User: An arginine wedged between a lysine and a glutamate stands out in this helical site on translation machinery-associated protein 16 homolog, from Endopterygota. The binder is an 87-residue minibinder.

Target: MPNLKKNMEKLKHPNSRKTMSLSKKMKRCEKRDQSKIGTHIKQNLIGEKIMWFKERLPEECTVLNKEQTLQLIETYLSRFDEELEQIALKNSVGQRKNRQHASREDIINITKKREHEEFETCGLEMPDLMDQHQMQVLKSWNGELRFLQHFKLKRIARKHLI

Starting binder: GDDDDMDDKEIQKFFQEVYDILNENPDNYEEALKFVKRKILEEEDEDEDMFLIRLYVYRKLDDYINGEAEDSFEELMELFSEFIKNQ

Predicted starting complex, target first:
Amino acid sequence: MPNLKKNMEKLKHPNSRKTMSLSKKMKRCEKRDQSKIGTHIKQNLIGEKIMWFKERLPEECTVLNKEQTLQLIETYLSRFDEELEQIALKNSVGQRKNRQHASREDIINITKKREHEEFETCGLEMPDLMDQHQMQVLKSWNGELRFLQHFKLKRIARKHLI
Amino acid sequence: GDDDDMDDKEIQKFFQEVYDILNENPDNYEEALKFVKRKILEEEDEDEDMFLIRLYVYRKLDDYINGEAEDSFEELMELFSEFIKNQ
């Protein structure tokens, strides 16, 4: 299957992170989506995220509690770890400094850094798994992007779950 | 609206730059990918919409390099040209 896993990459060096303050990061996330072109691309990306959560819902739950939601988000944030291990293994076998899959590894690390920062600050944009109505929308969604308008996505941060 | 015009021009410029690299030489996927990565790293802290757009393009180019692309080259260039066209 193609590429629902395209956002899977390794963390860059932690101390190379730029100096954005927590307050600035929170204000950045509150900025409204203002571009038609940006909206179309964001719909594709959010659709991938929503499907990831849909596919991993417990079958018997009508809603998740805070602990269940936190655990699922942490699983989401670490979804690339196995692929990163495979890339690292392949690079070590060759005994060359030439990194195979460098662009793939870079995509994963960039994505992981951004998603972790969002979860720690303004929150990840996702379906509210603790809301009964939104869970019904999620469970009935067939994956078609034209129906994304039925979601009322919410920014969920670690602080909201602890 | 007014907000659409400003964001769309920045997005159009980015797509034009990627399009030009590939249009100059269709084998320039690596050069285009290097350009997009540089843009992501230079501007990662400032604009969430632009970050997501650049990441989207980076993934598309990476798929072509790895032979995993769902779209043909012509379809990719058409997509980019749609983003370049106006508003």

Expert: Structures and binding outcomes here are all computed predictions, not measurements. Each step mutates the running best, initially the starting binder.

User: The first step is I40V+D45E+E48D+Y56F. Binder I40 rests on target I110, D45 grazes target R28, E48 pairs with target R155 near E118, and Y56 lies on target I41. Does the modelled complex tighten or loosen?

Expert: It loosens greatly. No reliable pose emerges, so these conservative mutations cannot be judged separately.

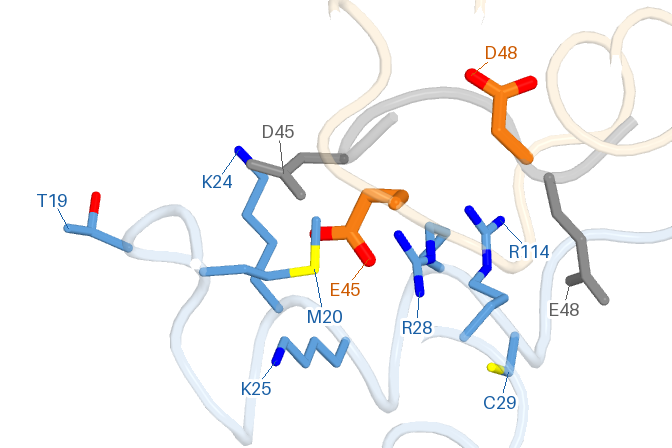
E48D and D45E overlaid on the earlier pose near target K24, R28 and R114, with old side chains gray, new ones orange and the target blue. The close-ups each come from a single predicted structure, whose polar contacts are dashed; only those that persist from model to model count as bonds in the text.

User: In D3E+I53M+D62K+F83Y, binder D3 is free, I53 meets target G38 and I41, D62 engages target S103, R104 and I107, and F83 covers target I37 and I41. Is affinity expected to increase?

Expert: No, a decrease is expected. M53 adds target K42 and Y83 hydrogen-bonds to the target I41 backbone, but K62 loses its partners. Placing a positive charge near target R104 plausibly hurts.

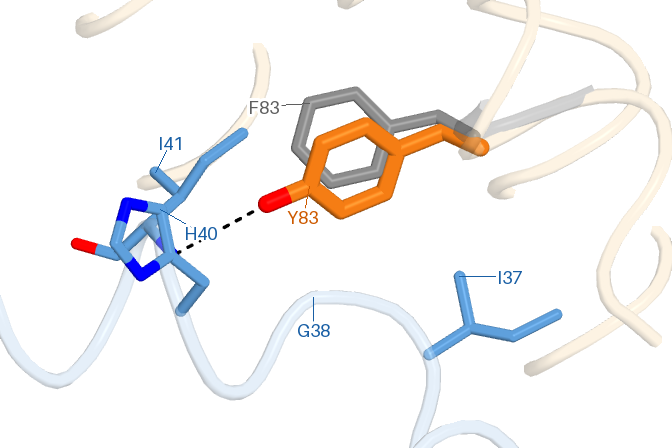
F83Y near target I37, G38 and I41, with the old binder overlaid on the new pose.

User: Characterise D4K+E48I+R59K+E70D. Binder D4 brushes target Q34, E48 pairs with target R155, R59 bridges to the target's own E48 and lies against I107, and E70 is free.

Expert: Unfavourable: predicted binding suffers, and the binder's placement is uncertain. Isoleucine cannot keep the bridge to target R155, which may contribute.

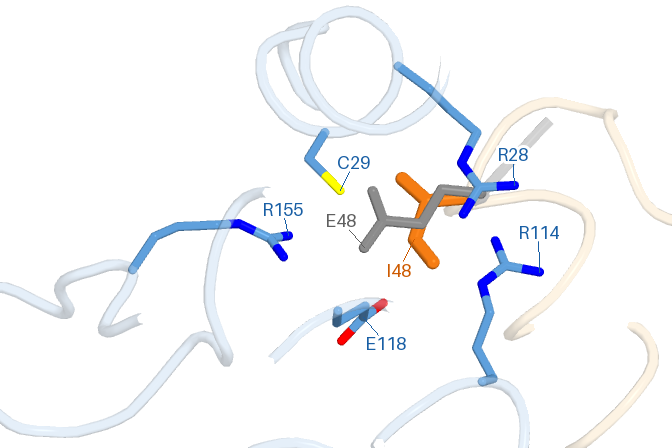
E48I overlaid on the earlier pose near target R114, E118 and R155.

User: In K37S+E46D+F51H+Y56R, binder K37 pairs with target D106, E46 is free, F51 lies across target I110 and R114, and Y56 meets target I41. Is my colleague right that this binds more poorly?

Expert: Yes, far more poorly in the prediction, with no dependable pose. Losing a charge pair while making hydrophobic contacts polar could explain it.

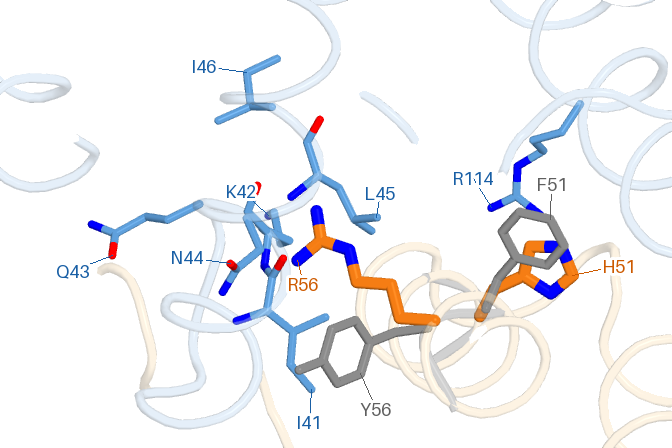
Y56R and F51H overlaid on the earlier pose near target I41, L45 and R114.

User: Does D3S+Q12K+E48D+F51L tighten or loosen the model? Binder D3 is free, Q12 skims target I37, E48 pairs with target R155, and F51 covers target I110 and R114.

Expert: It loosens the modelled complex. K12 settles against target I37 and D48 switches to target R28, while L51 leaves target I110 and only grazes R114. Leucine may be too small to span both.

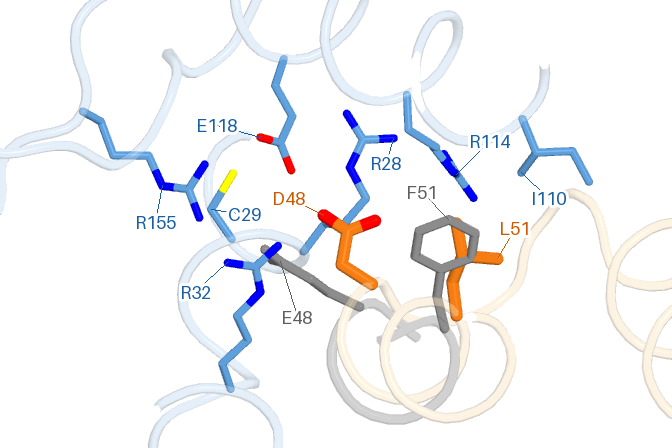
E48D and F51L near target R28, I110, R114 and R155.

User: Should D7P+E46Y+F51I+R59K raise affinity? Binder D7 and E46 have no steady partners, F51 covers target I110 and R114, and R59 meets target E48 and I107.

Expert: No, a large decrease is expected, and the pose is unresolved. Losing the ring at binder 51 is one suspect, and proline in the first helix another.

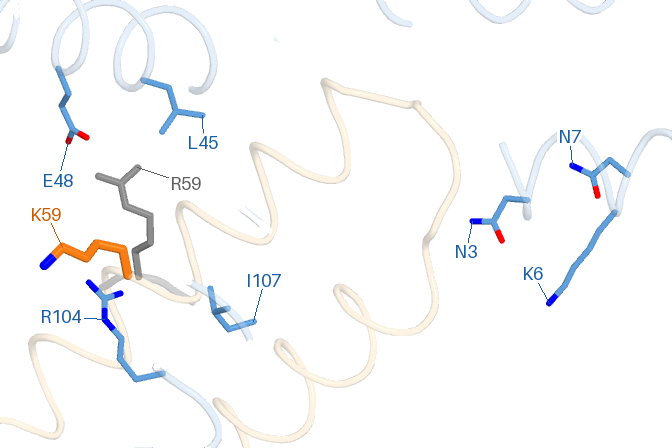
R59K near target L45, E48 and I107.

User: Characterise D3E+E44D+F51S+R59L. Binder D3 is free, E44 pairs with target K113 and has a backbone hydrogen bond with R114, and F51 and R59 sit as before.

Expert: Very unfavourable in the prediction, with no trustworthy placement. Serine offers little hydrophobic surface and leucine cannot pair with target E48, so both may contribute.

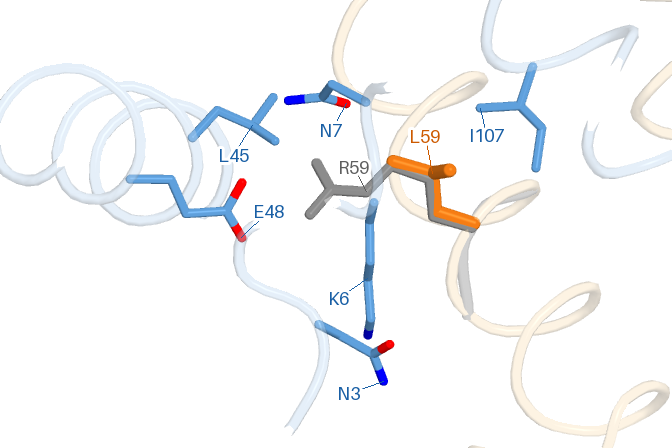
R59L overlaid on the earlier pose near target L45, E48 and I107.

User: My colleague thinks G1S+I40V+L41M+Y58W weakens binding. Binder G1 and L41 are free, I40 rests on target I110, and Y58 meets target S103 and I107. Is that so?

Expert: No, it is predicted to bind more strongly and becomes the running best. W58 hydrogen-bonds to target S103 and spreads over D106 and I107, while V40 nearly leaves target I110. The indole's broad face and NH donor probably help, though this step doesn't isolate them.

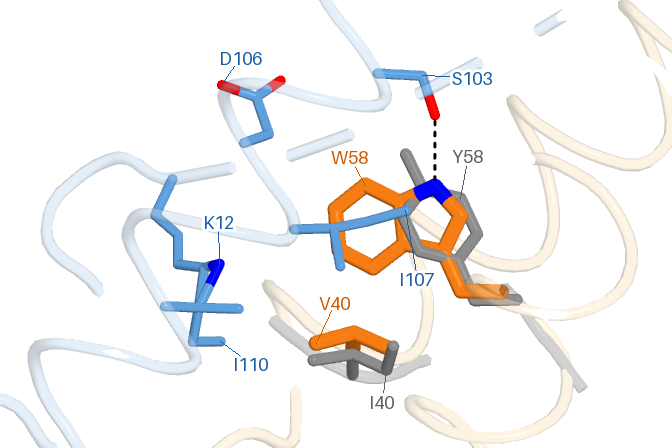
Y58W and I40V near target S103, D106, I107 and I110.

User: Does F51H alone tighten or loosen the model? The binder's phenyl ring lies across target I110 and R114.

Expert: It loosens the modelled complex sharply. H51 keeps target R114 and even hydrogen-bonds to it, but loses I110 as the pose shifts. This position apparently needs a large nonpolar ring, consistent with the earlier leucine, isoleucine and serine variants.

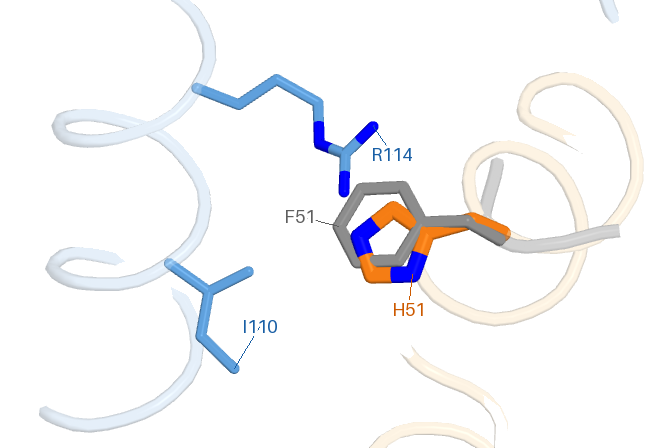
F51H beside target I110 and R114.

User: Is P26E+E44D+R59D+D62M expected to increase affinity? Binder P26 is free, E44 engages target K113 and R114, R59 target E48 and I107, and D62 target S103, R104 and I107.

Expert: No, a steep drop is expected, without a credible pose. D59 would bring a like charge toward target E48, and M62 cannot form a salt bridge with target R104; either could matter.

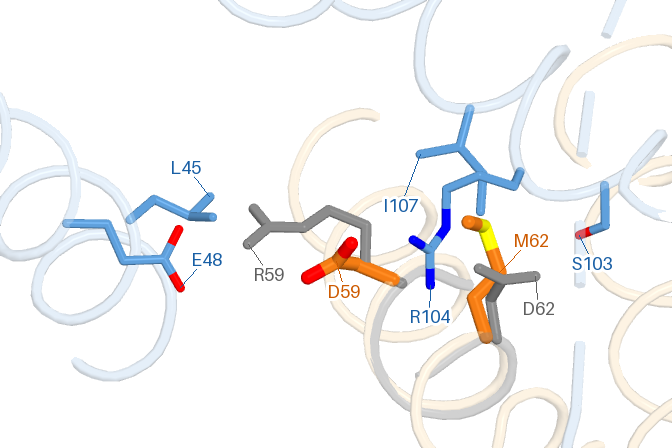
D62M and R59D overlaid on the earlier pose near target E48, S103 and R104.

User: Characterise V40I+E44R+N66K+G67S. Binder V40 grazes target I110, E44 engages target K113 and R114, N66 brushes target R104, and G67 is free.

Expert: Unfavourable: modelled binding suffers. I40 regains target I110 and K66 pairs with target E83, but R44 now faces target K113 and K66 approaches target R104. Binder D63 and E68 lose their bridges to R104, suggesting that added positive charge is unwelcome here.

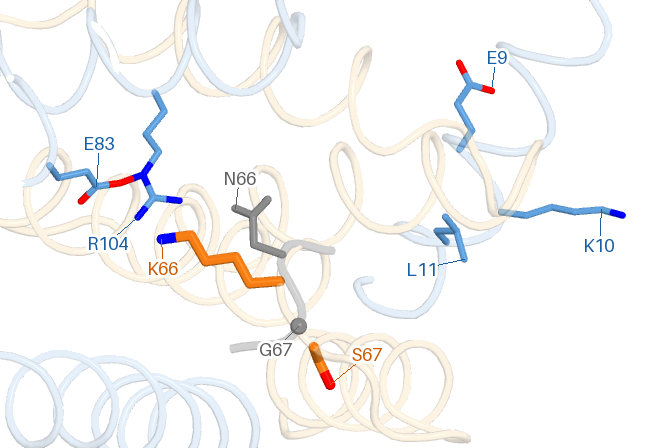
N66K and G67S near target E83 and R104.

User: In M6E+Y29P+E48D+R59M, binder M6 and Y29 are free, E48 now meets target R28 and R32 near E118, and R59 meets target E48 and I107. Is my colleague right to expect poorer binding?

Expert: Yes, much poorer binding is predicted, and no pose is convincing. Methionine cannot keep the bridge to target E48, and proline may disturb the binder's second helix.

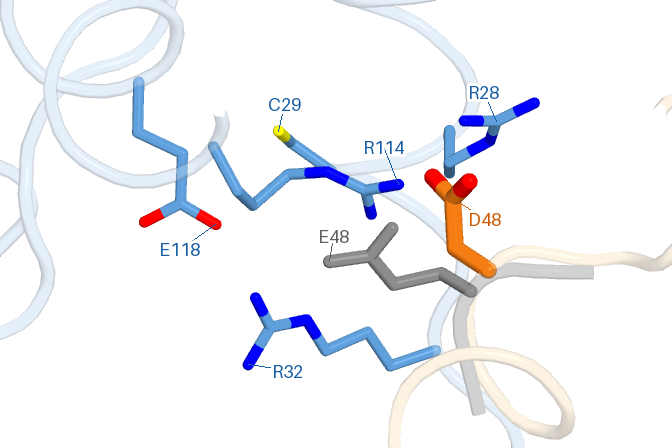
E48D overlaid on the earlier pose near target R28, R32 and E118.

User: Does D49N+I53L+G67P+N86D tighten or loosen the model? Binder D49 pairs with target K42, I53 rests on target I41, and G67 and N86 are free.

Expert: It loosens the modelled complex greatly, and the binder sits differently. L53 keeps target I41, but N49 only skims target K42. The lost charge pair is a likely cause, though proline could also reshape the binder's loop.

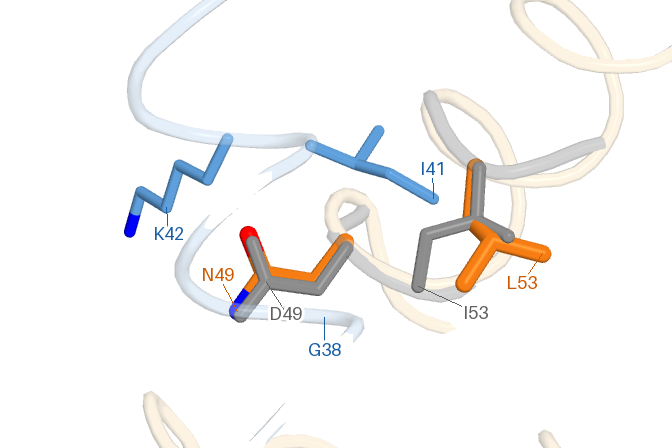
D49N and I53L near target G38, I41 and K42, with the old binder overlaid on the new pose.

User: Should D8N+K37R+L52Y+F83Y raise affinity? Binder D8 brushes target S35 and I37, K37 pairs with target D106, L52 meets target L45, and F83 covers target I37 and I41.

Expert: Yes, an increase is expected, making this the running best. N8, R37 and Y83 keep the same partners, while Y52 also reaches target R114 and hydrogen-bonds to E118. Its longer, hydroxyl-tipped ring is the likeliest contributor, though the mutations come together.

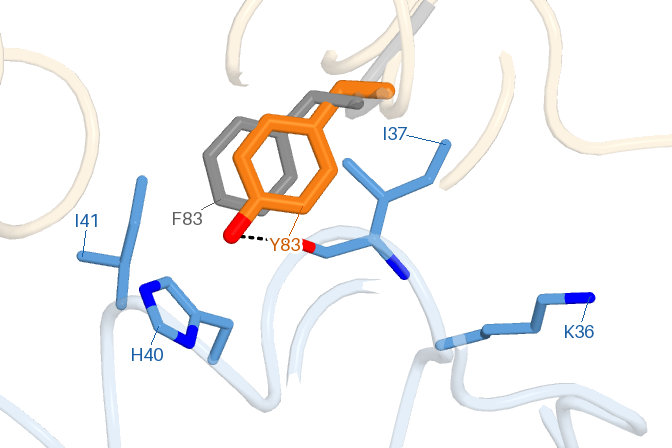
F83Y near target I37, H40 and I41, with the old binder overlaid on the new pose.

User: Characterise D5S+D47N+K60R+N86S. None of these binder residues has a steady target contact.

Expert: Neutral: predicted binding is about the same. The replacements find no partners either, which probably explains it, and they are not kept.

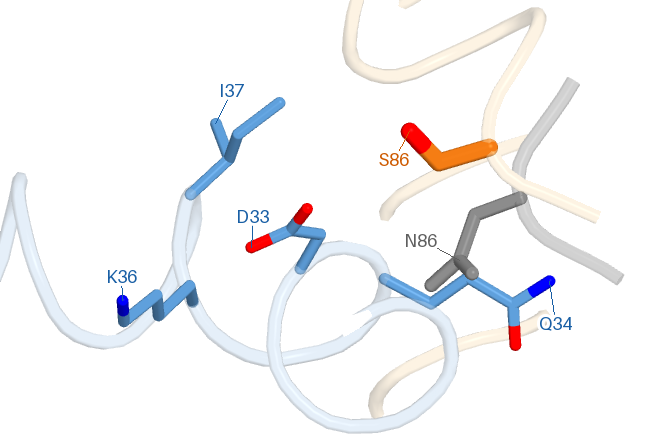
N86S near target D33, Q34, K36 and I37.

User: My colleague thinks D47Q binds more poorly. Binder D47 sits in a loop with no steady partner. What is your opinion?

Expert: No, stronger binding is predicted, and it becomes the running best. Q47 hydrogen-bonds to the target E30 backbone, and binder E44 regains target K113 and R114, though it nears E117. Asparagine found no partner here, so glutamine's extra reach probably matters.

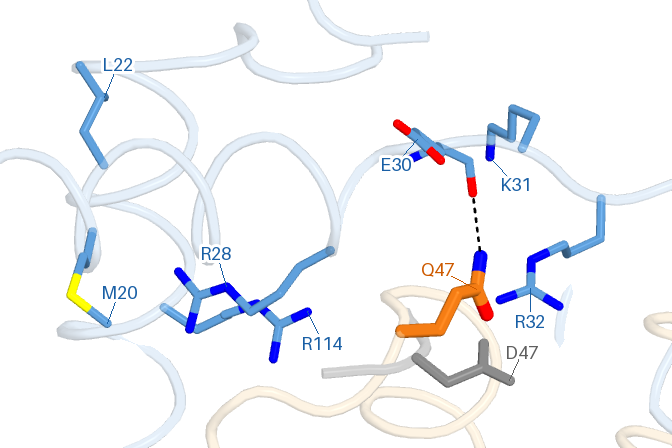
D47Q near target R28, E30, K31 and R32.

User: Does Y83R tighten or loosen the model? Binder Y83 now lies against target G38 and I41 and hydrogen-bonds to the I41 backbone.

Expert: It loosens the modelled complex. R83 gives up those contacts and merely brushes target I37. A flexible, charged chain seems to cover this nonpolar patch less well than phenylalanine or tyrosine.

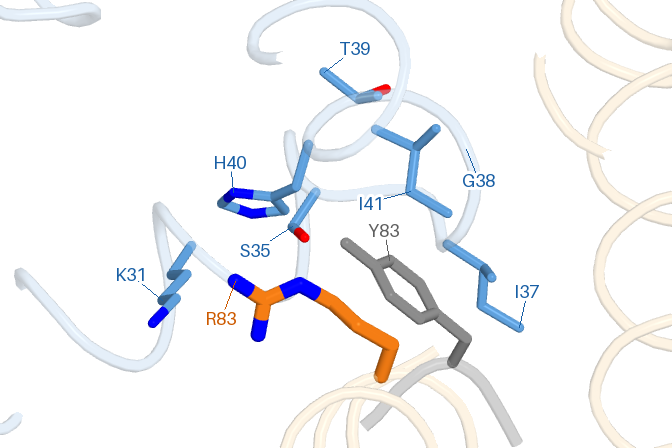
Y83R near target I37, G38 and I41.

User: Which design is best overall, and what does this target want?

Expert: The best carries G1S+D8N+K37R+I40V+L41M+D47Q+L52Y+Y58W+F83Y. It is predicted to bind far better than the start, with a confidently modelled interface.

Final binder: SDDDDMDNKEIQKFFQEVYDILNENPDNYEEALKFVRRKVMEEEDEQEDMFYIRLYVWRKLDDYINGEAEDSFEELMELFSEYIKNQ

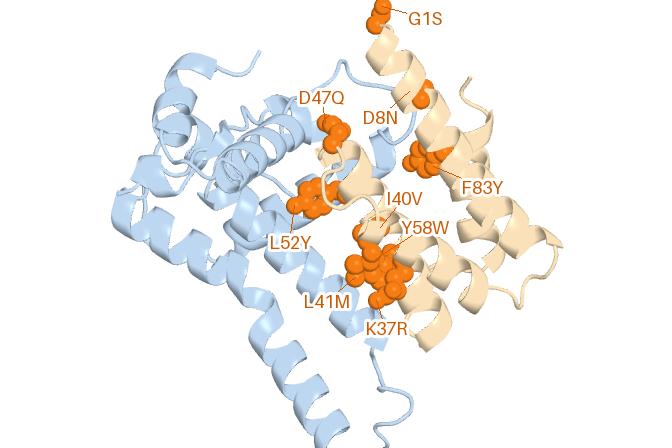
The whole final complex, target pale blue and binder pale orange, with side chains that differ from the start as orange spheres.

The predictions favor aromatic rings on the binder: F51 across target I110 and R114, Y83 against target I41, and, on less direct evidence, W58 at target S103 and I107 and Y52 at target R114 and E118. Binder Q47 supplies a long, neutral side chain that reaches the target E30 backbone.

They also favor matched charges, although this evidence comes from combined mutations. Acidic binder E44, E48, D49 and D62 meet target K113, R155, K42 and R104 respectively, while binder R37 and R59 meet target D106 and E48. The predictions argue against smaller or polar residues at binder 51, arginine at 83, removing these charge pairs, and adding positive charge near target R104 or K113.